The target is an XRE family transcriptional regulator.

Target sequence: MLDTLSNRLAKRLNELRQGRGWSLEQLADQSGISRATLSRMENGDVSPTAETLGRLCAAYGLPISRLLMMVEDSFDPKVPFEKQPEWHDPETGFTRRSVSPPATGLSGEVLEGHLPPKTVITYDTPPQPGQEHHLIVLDGGLTLTVDGIDHTLSGGDCLRYHLSGPTRFETGSKRGARYLLVLI

Starting binder: HLTLEEEIKVAEIVQNELKQQLKDRLAYEHYIYKGDKDKEKKEELLKEFDEEFEKGKEEYKKNAGKGLGISFVSFLAKIYNLYKRILKKIIQ

Predicted complex (target, then binder):
């Protein structure tokens, strides 16, 4: 069922104020919008103007686009296996599957990787450094080089790091590796 | 009237913020798939985002002058839904 936009916005504005522990009077002081007008907006009785929306976002320290995400976000909670996108690198045999794809309402995503035996995969410095990674080896063996340090992992091991520079994934001669990668 | 002018400025700020998020995701997609995803085709999606935004902006301006059309908040929601549609194309 679709909620009206006004009701969704009103609900989200109320939640933002309550989450900050602010009274309507405190928000009025911070935004320069009258207490009465704020009350009407949070009740869904009046729609914000461009000016009042800008003032609200400034008071909360949020870009307007972030407020829109909070109001309009949705995602399917279940991602069936057959709907998980898969990518294959024909040069190396490396396979990657998007287990939990990105969604605007979620902070992280999850990938599953499969590396064949005798495989080396390298990555340059990422375009957005500092992403938080948790790599969990499910099966096989994997050597991951992060920040110039080699880490040899086997099934059940987890390596945690912030991605800031080049990395290298390597498998031995007998077994490849299967792993999950949580990215935040 | 300055009210419409203010609305268009805010809409353009929102469009620019969302476009930057699309650019960031495109860069990440190119990086993680080692350039295999067609960068040129995916960058055309940024042009689609801009073109559709301009069409929606002109429609909003036209209808606002006649007392017809949607509210400003509804217009912003349409921009965000355009962003979501483009994002889905980028990540597929």
């Amino acid at each position: 069922m679709l909620d009206t936009l006004s009701n969704r916005l009103a609900k989200r504005l109320n939640e933002l104020r309550q989450g900050r522990g602010w009274s309507l009077e405190q928000l009025a002081d911070q935004s320069g919008i009258s207490r009465a007008t704020l009350s009407r907006m949070e009740n869904g009785d009046v729609s914000p103007t461009a000016e009042t929306l800008g003032r609200l976002c400034a008071a909360y320290g949020l870009p307007i686009s972030r407020l829109l995400m909070m109001v309009e976000d949705s995602f399917d909670p279940k991602v069936p296996f057959e709907k998980q996108p898969e990518w294959h690198d024909p040069e190396t045999g490396f396979t990657r599957r998007s287990v939990s794809p990105p969604a605007t309402g979620l902070s992280g995503e999850v990938l599953e990787g499969h590396l064949p035996p005798k495989t080396v995969i390298t990555y340059d410095t990422p375009p957005q450094p500092g992403q938080e990674h948790h790599l969990i080896v499910l099966d096989g063996g994997l050597t991951l080089t992060v920040d110039g340090i080699d880490h040899t992992l086997s099934g059940g091991d987890c390596l945690r790091y912030h991605l800031s520079g080049p990395t290298r994934f390597e498998t031995g001669s007998k077994r490849g590796a299967r792993y999950l990668l949580v990215l935040i | 009237h300055l009210t419409l002018e203010e609305e268009i400025k805010v809409a353009e700020i929102v469009q620019n913020e969302l476009k930057q998020q699309l650019k960031d995701r495109l860069a990440y997609e190119h990086y993680i798939y080692k350039g295999d995803k067609d960068k040129e085709k995916k960058e055309e999606l940024l042009k689609e985002f801009d073109e559709e935004f301009e069409k929606g902006k002109e429609e909003y301006k036209k209808n606002a002058g006649k007392g017809l059309g949607i509210s400003f908040v509804s217009f912003l929601a349409k921009i965000y839904n355009l962003y979501k549609r483009i994002l889905k194309k980028i990540i597929q």

Every structure here was predicted, and every verdict on binding was computed from those structures rather than measured.

## Candidate 1: A77K

A77K put a long, positive side chain in the binder's third helix, where alanine had rested against target L5. The result was a poorer predicted binder than its parent, the starting design, and was dropped. Lysine kept the L5 contact and formed a salt bridge with target E72, but repulsion from nearby target R8 may have outweighed that gain.

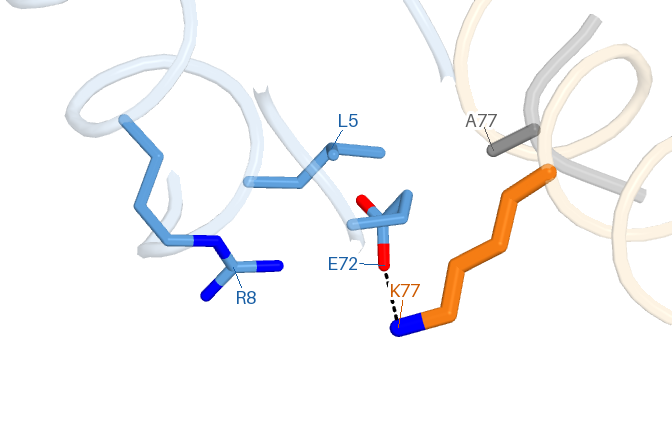
A77K beside target L5, R8 and E72, with the old side chain gray, the new one orange and target residues blue. Dashes in these pictures mark polar contacts in a single prediction; the text follows the consensus of the predictions, so the two can differ.

## Candidate 2: D24N

In the binder's first helix, D24N neutralized an aspartate lying against target Q128. Predicted binding was about unchanged, and the parent stayed. Asparagine made the same contact, suggesting that the negative charge was dispensable.

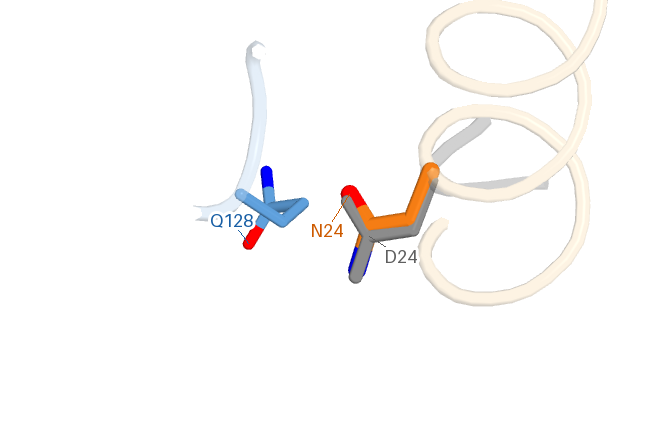
D24N beside target Q128.

## Candidate 3: K34R

K34R replaced a first-helix lysine that touched target Y123 and hydrogen-bonded to the T122 backbone. This candidate was a better predicted binder and became the parent. Arginine gave up that hydrogen bond but kept Y123, reached target I121 and formed a salt bridge with D89. Its broad, charged tip probably suited this mix of acidic and nonpolar neighbors.

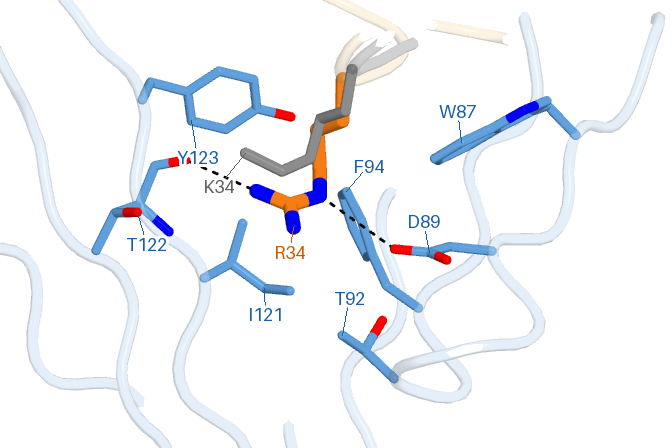
K34R among target residues including D89, I121, T122 and Y123.

## Candidate 4: A77K

A77K returned on the new parent, whose alanine touched target L5 and E72. By the model, it was less likely to bind, and it was discarded. Lysine again sat near target R8, a plausible source of repulsion, now without a salt bridge. Binder Y80 and K84 also lost their hydrogen bonds to the target.

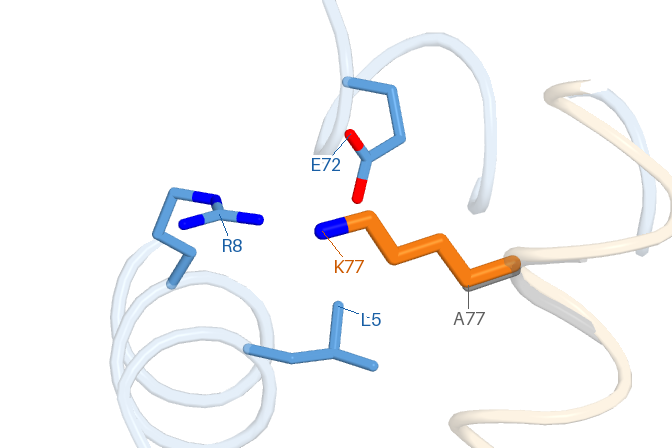
A77K with target L5, R8 and E72.

## Candidate 5: V10A

V10A trimmed a first-helix valine that leaned on target A50. The model rated it about as likely to bind, so valine stayed. Alanine only grazed target I64, which suggests that the valine's contact had contributed little.

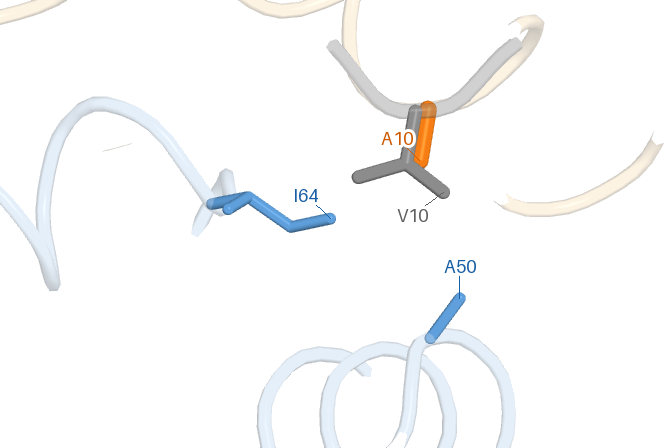
V10A near target A50 and I64.

## Candidate 6: E17K

E17K reversed the charge of a first-helix glutamate that hydrogen-bonded to both the side chain and backbone of target S65. It gave a poorer predicted binder and was dropped. Lysine scarcely reached S65, and binder V10 and V14 lost nonpolar contacts. A likely cause is that lysine's side chain cannot accept hydrogen bonds as glutamate's does.

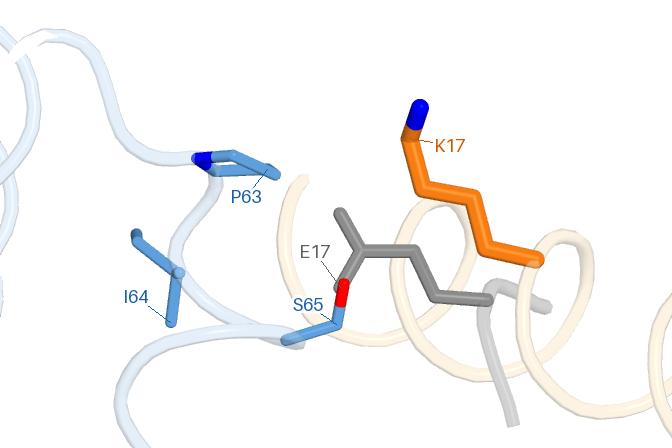
E17K beside target P63, I64 and S65.

## Candidate 7: D24L

D24L placed a greasy side chain where the parent's aspartate touched and hydrogen-bonded to target Q128. The model judged binding less likely, and aspartate remained. Leucine still met Q128 but could not hydrogen-bond, and new contacts from binder Y28 did not compensate. Since asparagine had been tolerated, polarity seemed to matter here more than charge.

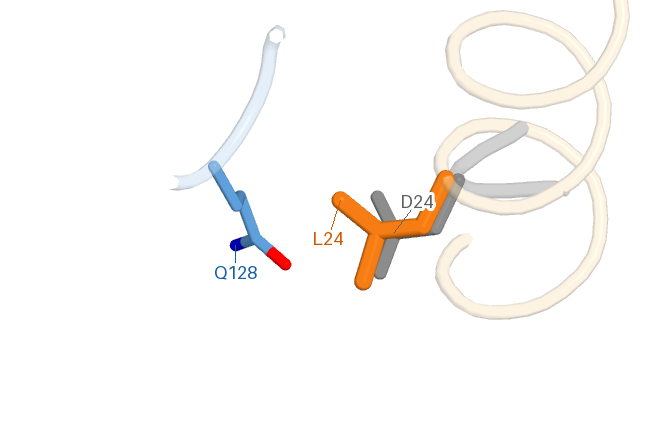
D24L next to target Q128.

## Candidate 8: L76Y

In the third helix, L76Y enlarged a leucine nestled against target L68. This poorer predicted binder was set aside. Tyrosine still touched L68, but binder V14 no longer did, and binder Y80 lost its hydrogen bond to target D73. The larger ring may have disturbed the surrounding fit.

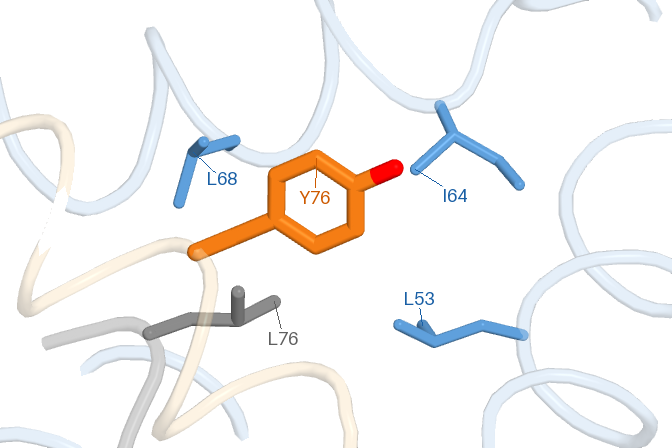
L76Y with target L53, I64 and L68.

## Candidate 9: Y31S

Y31S removed a first-helix tyrosine that contacted target Y123, P126, P127 and L163 and hydrogen-bonded to the D124 backbone. The candidate was a comparable predicted binder, and the parent stood. Serine only brushed the target's 123–127 stretch. A new hydrogen bond from binder Y28 to target Q131 may have helped, but the contacts do not explain why so much could be lost so cheaply.

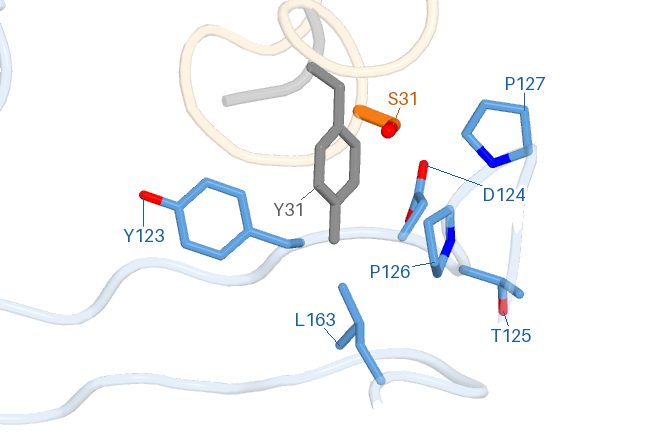
Y31S beside target Y123 through P127 and L163.

## Candidate 10: V10F

V10F swapped the valine beside target A50 for a large aromatic residue. Binding became less likely, by the model, and the mutation was dropped. Yet phenylalanine touched more of the target: A50, L53, G54 and I64. With alanine tolerated here, the ring may simply have been too bulky to fit comfortably.

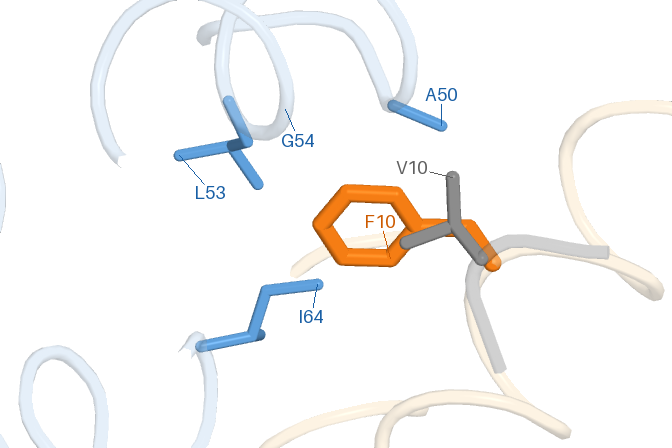
V10F among target A50, L53, G54 and I64.

## Candidate 11: F72L

F72L shrank a third-helix phenylalanine that lay across target A50 and L53. The outcome was a poorer predicted binder, so the ring stayed. Leucine kept only the A50 contact, apparently lacking the reach to cover this hydrophobic patch.

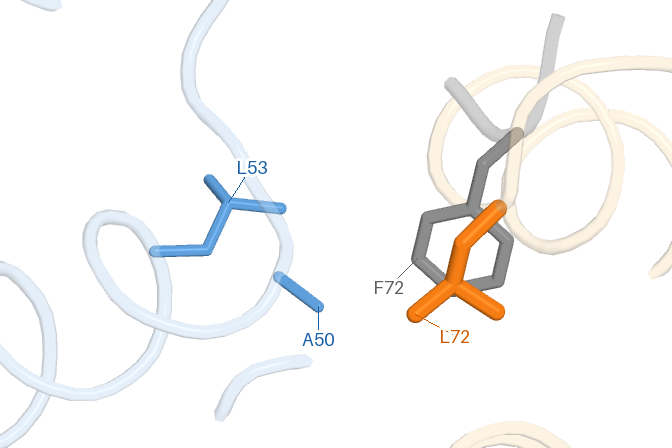
F72L with target A50 and L53.

## Candidate 12: K84H

K84H replaced a third-helix lysine that hydrogen-bonded to the backbone of target E72. The model found this candidate less likely to bind, and it was not kept. The shorter histidine bonded to target T104 instead, while binder V10, V14 and E17 lost contacts. Changing partners may have altered how both helices sat.

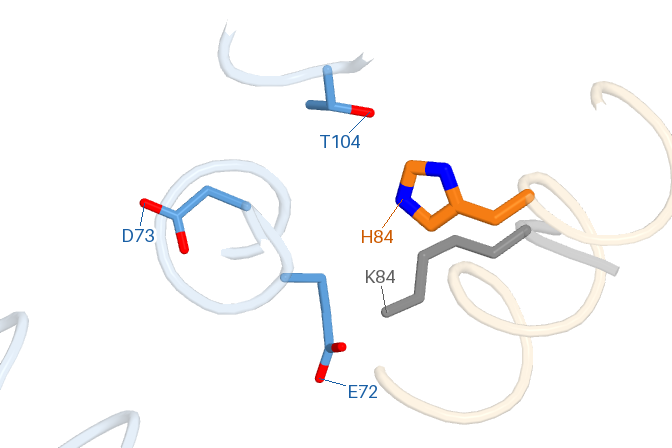
K84H near target E72, D73 and T104.

## Candidate 13: E6D

E6D shortened a first-helix glutamate close to target E51, another negative residue. It was about as good a predicted binder as the parent, which was retained. Aspartate avoided that pairing and just skimmed target A50, so the original repulsion was probably mild.

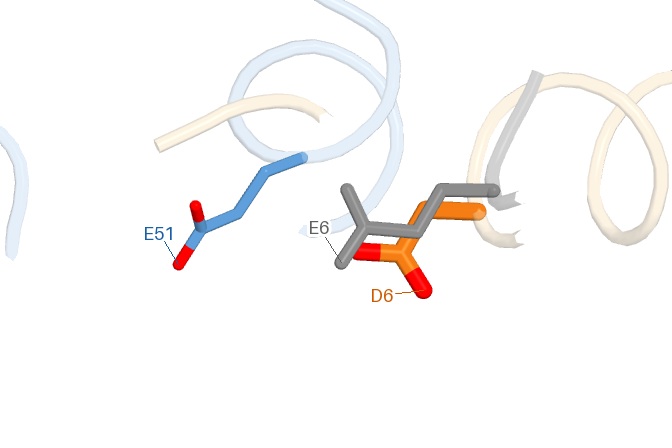
E6D and target E51.

## Candidate 14: Y83I

Y83I exchanged a third-helix tyrosine resting on target T104 for a shorter, branched residue. A poorer predicted binder emerged and was discarded. Isoleucine found no consistent partner, and binder V14 and Y80 both lost touch with target L68. The ring's reach likely helped seat this part of the helix.

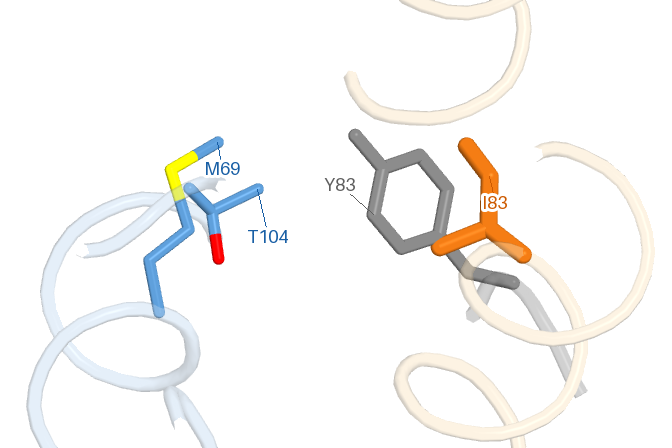
Y83I near target M69 and T104.

## Candidate 15: D36N

In the loop after the first helix, D36N neutralized an aspartate that only grazed target W87. This was a far better predicted binder and became the parent, carrying K34R with it.

The binder shifted on the target. Asparagine settled against target Y123 and D124, hydrogen-bonding to the backbones of T122 and D124 and to the D124 side chain. An amide can donate hydrogen bonds, whereas a charged aspartate cannot and would repel D124, which plausibly explains the gain. Contacts along the first helix also rearranged, so the benefit may not have been wholly local.

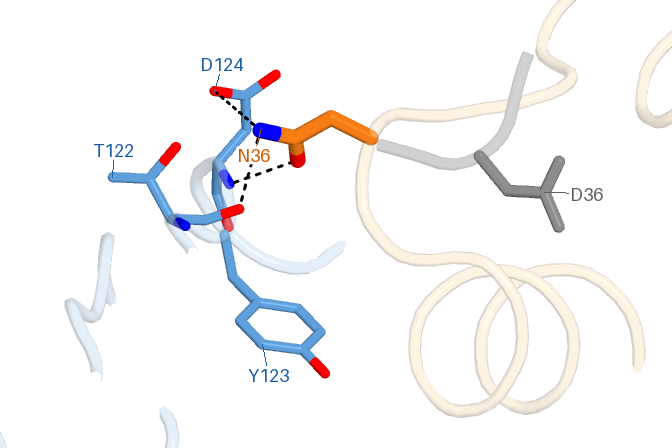
D36N beside target T122, Y123 and D124, with the old binder laid onto the new pose.

## Candidate 16: A77K

A77K was next applied to the shifted parent, where alanine lightly touched target L5 and V71. The model rated it about equally likely to bind, and alanine stayed. Lysine contacted both residues, hydrogen-bonded to the V71 backbone and formed a salt bridge with target D73. It no longer lay close to target R8, perhaps explaining why the earlier penalty disappeared.

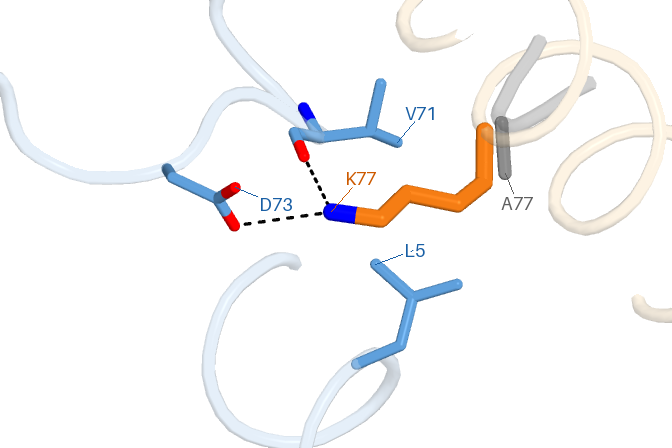
A77K with target L5, V71 and D73.

## Candidate 17: Y80L

Y80L replaced a third-helix tyrosine lying against target L68, V71 and E72. By the model, the candidate was less likely to bind, so tyrosine remained. Leucine kept L68 and E72 but traded V71 for M69, and binder E17 and L22 lost contacts. Other contacts formed, leaving the cause uncertain, though the broad ring may have fitted this surface better.

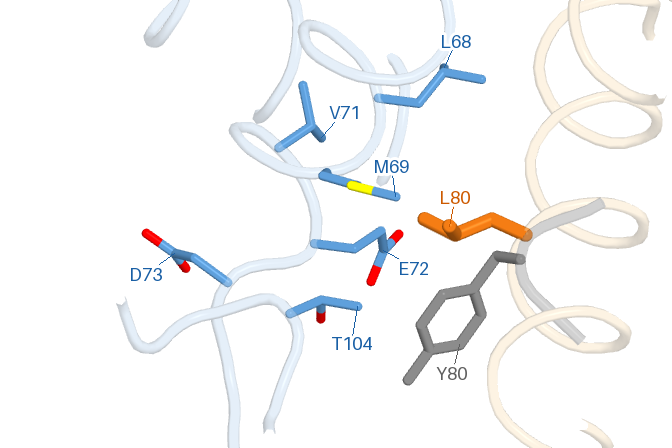
Y80L among target residues including L68, M69, V71 and E72.

## Candidate 18: I91P

At the end of the third helix, I91P replaced an isoleucine touching target P85 and P102. It made a poorer predicted binder and was rejected. Proline held no lasting contact with the target. Losing that nonpolar contact probably hurt, and proline, lacking a backbone NH, may also have frayed the helix.

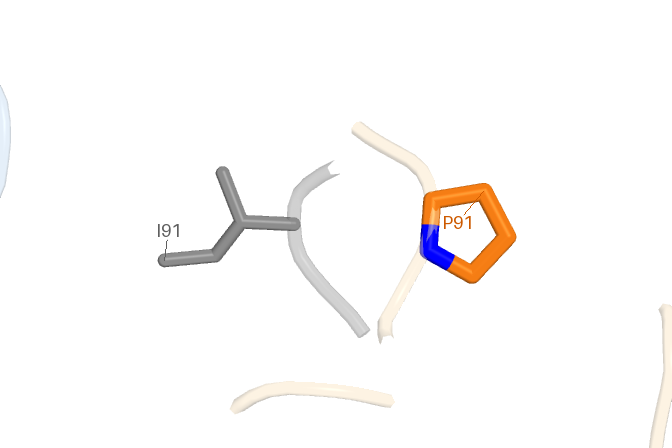
I91P with the old binder laid onto the new pose and no target residue close enough to draw.

## What this target wants

The best design was candidate 15, K34R+D36N, a far better predicted binder than the start, with a confidently modelled interface.

Final binder: HLTLEEEIKVAEIVQNELKQQLKDRLAYEHYIYRGNKDKEKKEELLKEFDEEFEKGKEEYKKNAGKGLGISFVSFLAKIYNLYKRILKKIIQ

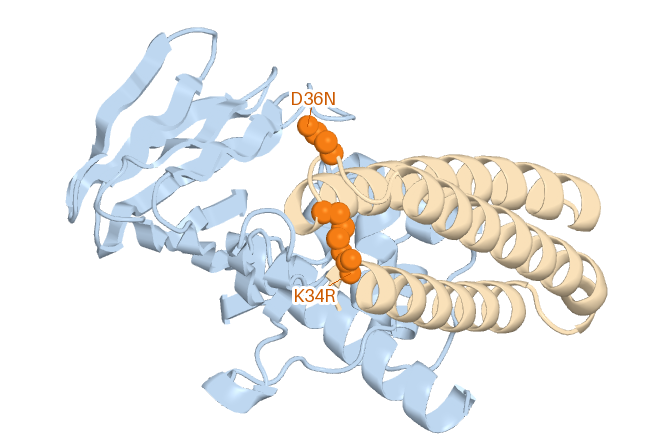
The final complex, with the target pale blue, the binder pale orange and the K34R+D36N side chains as orange spheres.

Above all, the predictions favored asparagine at binder position 36, a neutral hydrogen-bonding partner for target T122 and D124. They also preferred arginine to lysine at 34, although in the final pose it lay against target W87, while binder K37 paired with target D89 and E91.

Along the binder's third helix, they favored aromatic rings at 72, 80 and 83, covering target A50, L53, L68, V71 and T104, along with leucine at 76 and isoleucine at 91. In the first helix, they favored a polar residue at 24 and, at least before the shift, glutamate over lysine at 17. Binder positions 6 and 31 tolerated smaller residues in that earlier pose.

The predictions argued against bulky rings at binder positions 10 and 76, histidine at 84, proline at 91, and lysine at 77 when it sat near target R8. Matching local size and polarity appeared to count for more than simply adding contacts.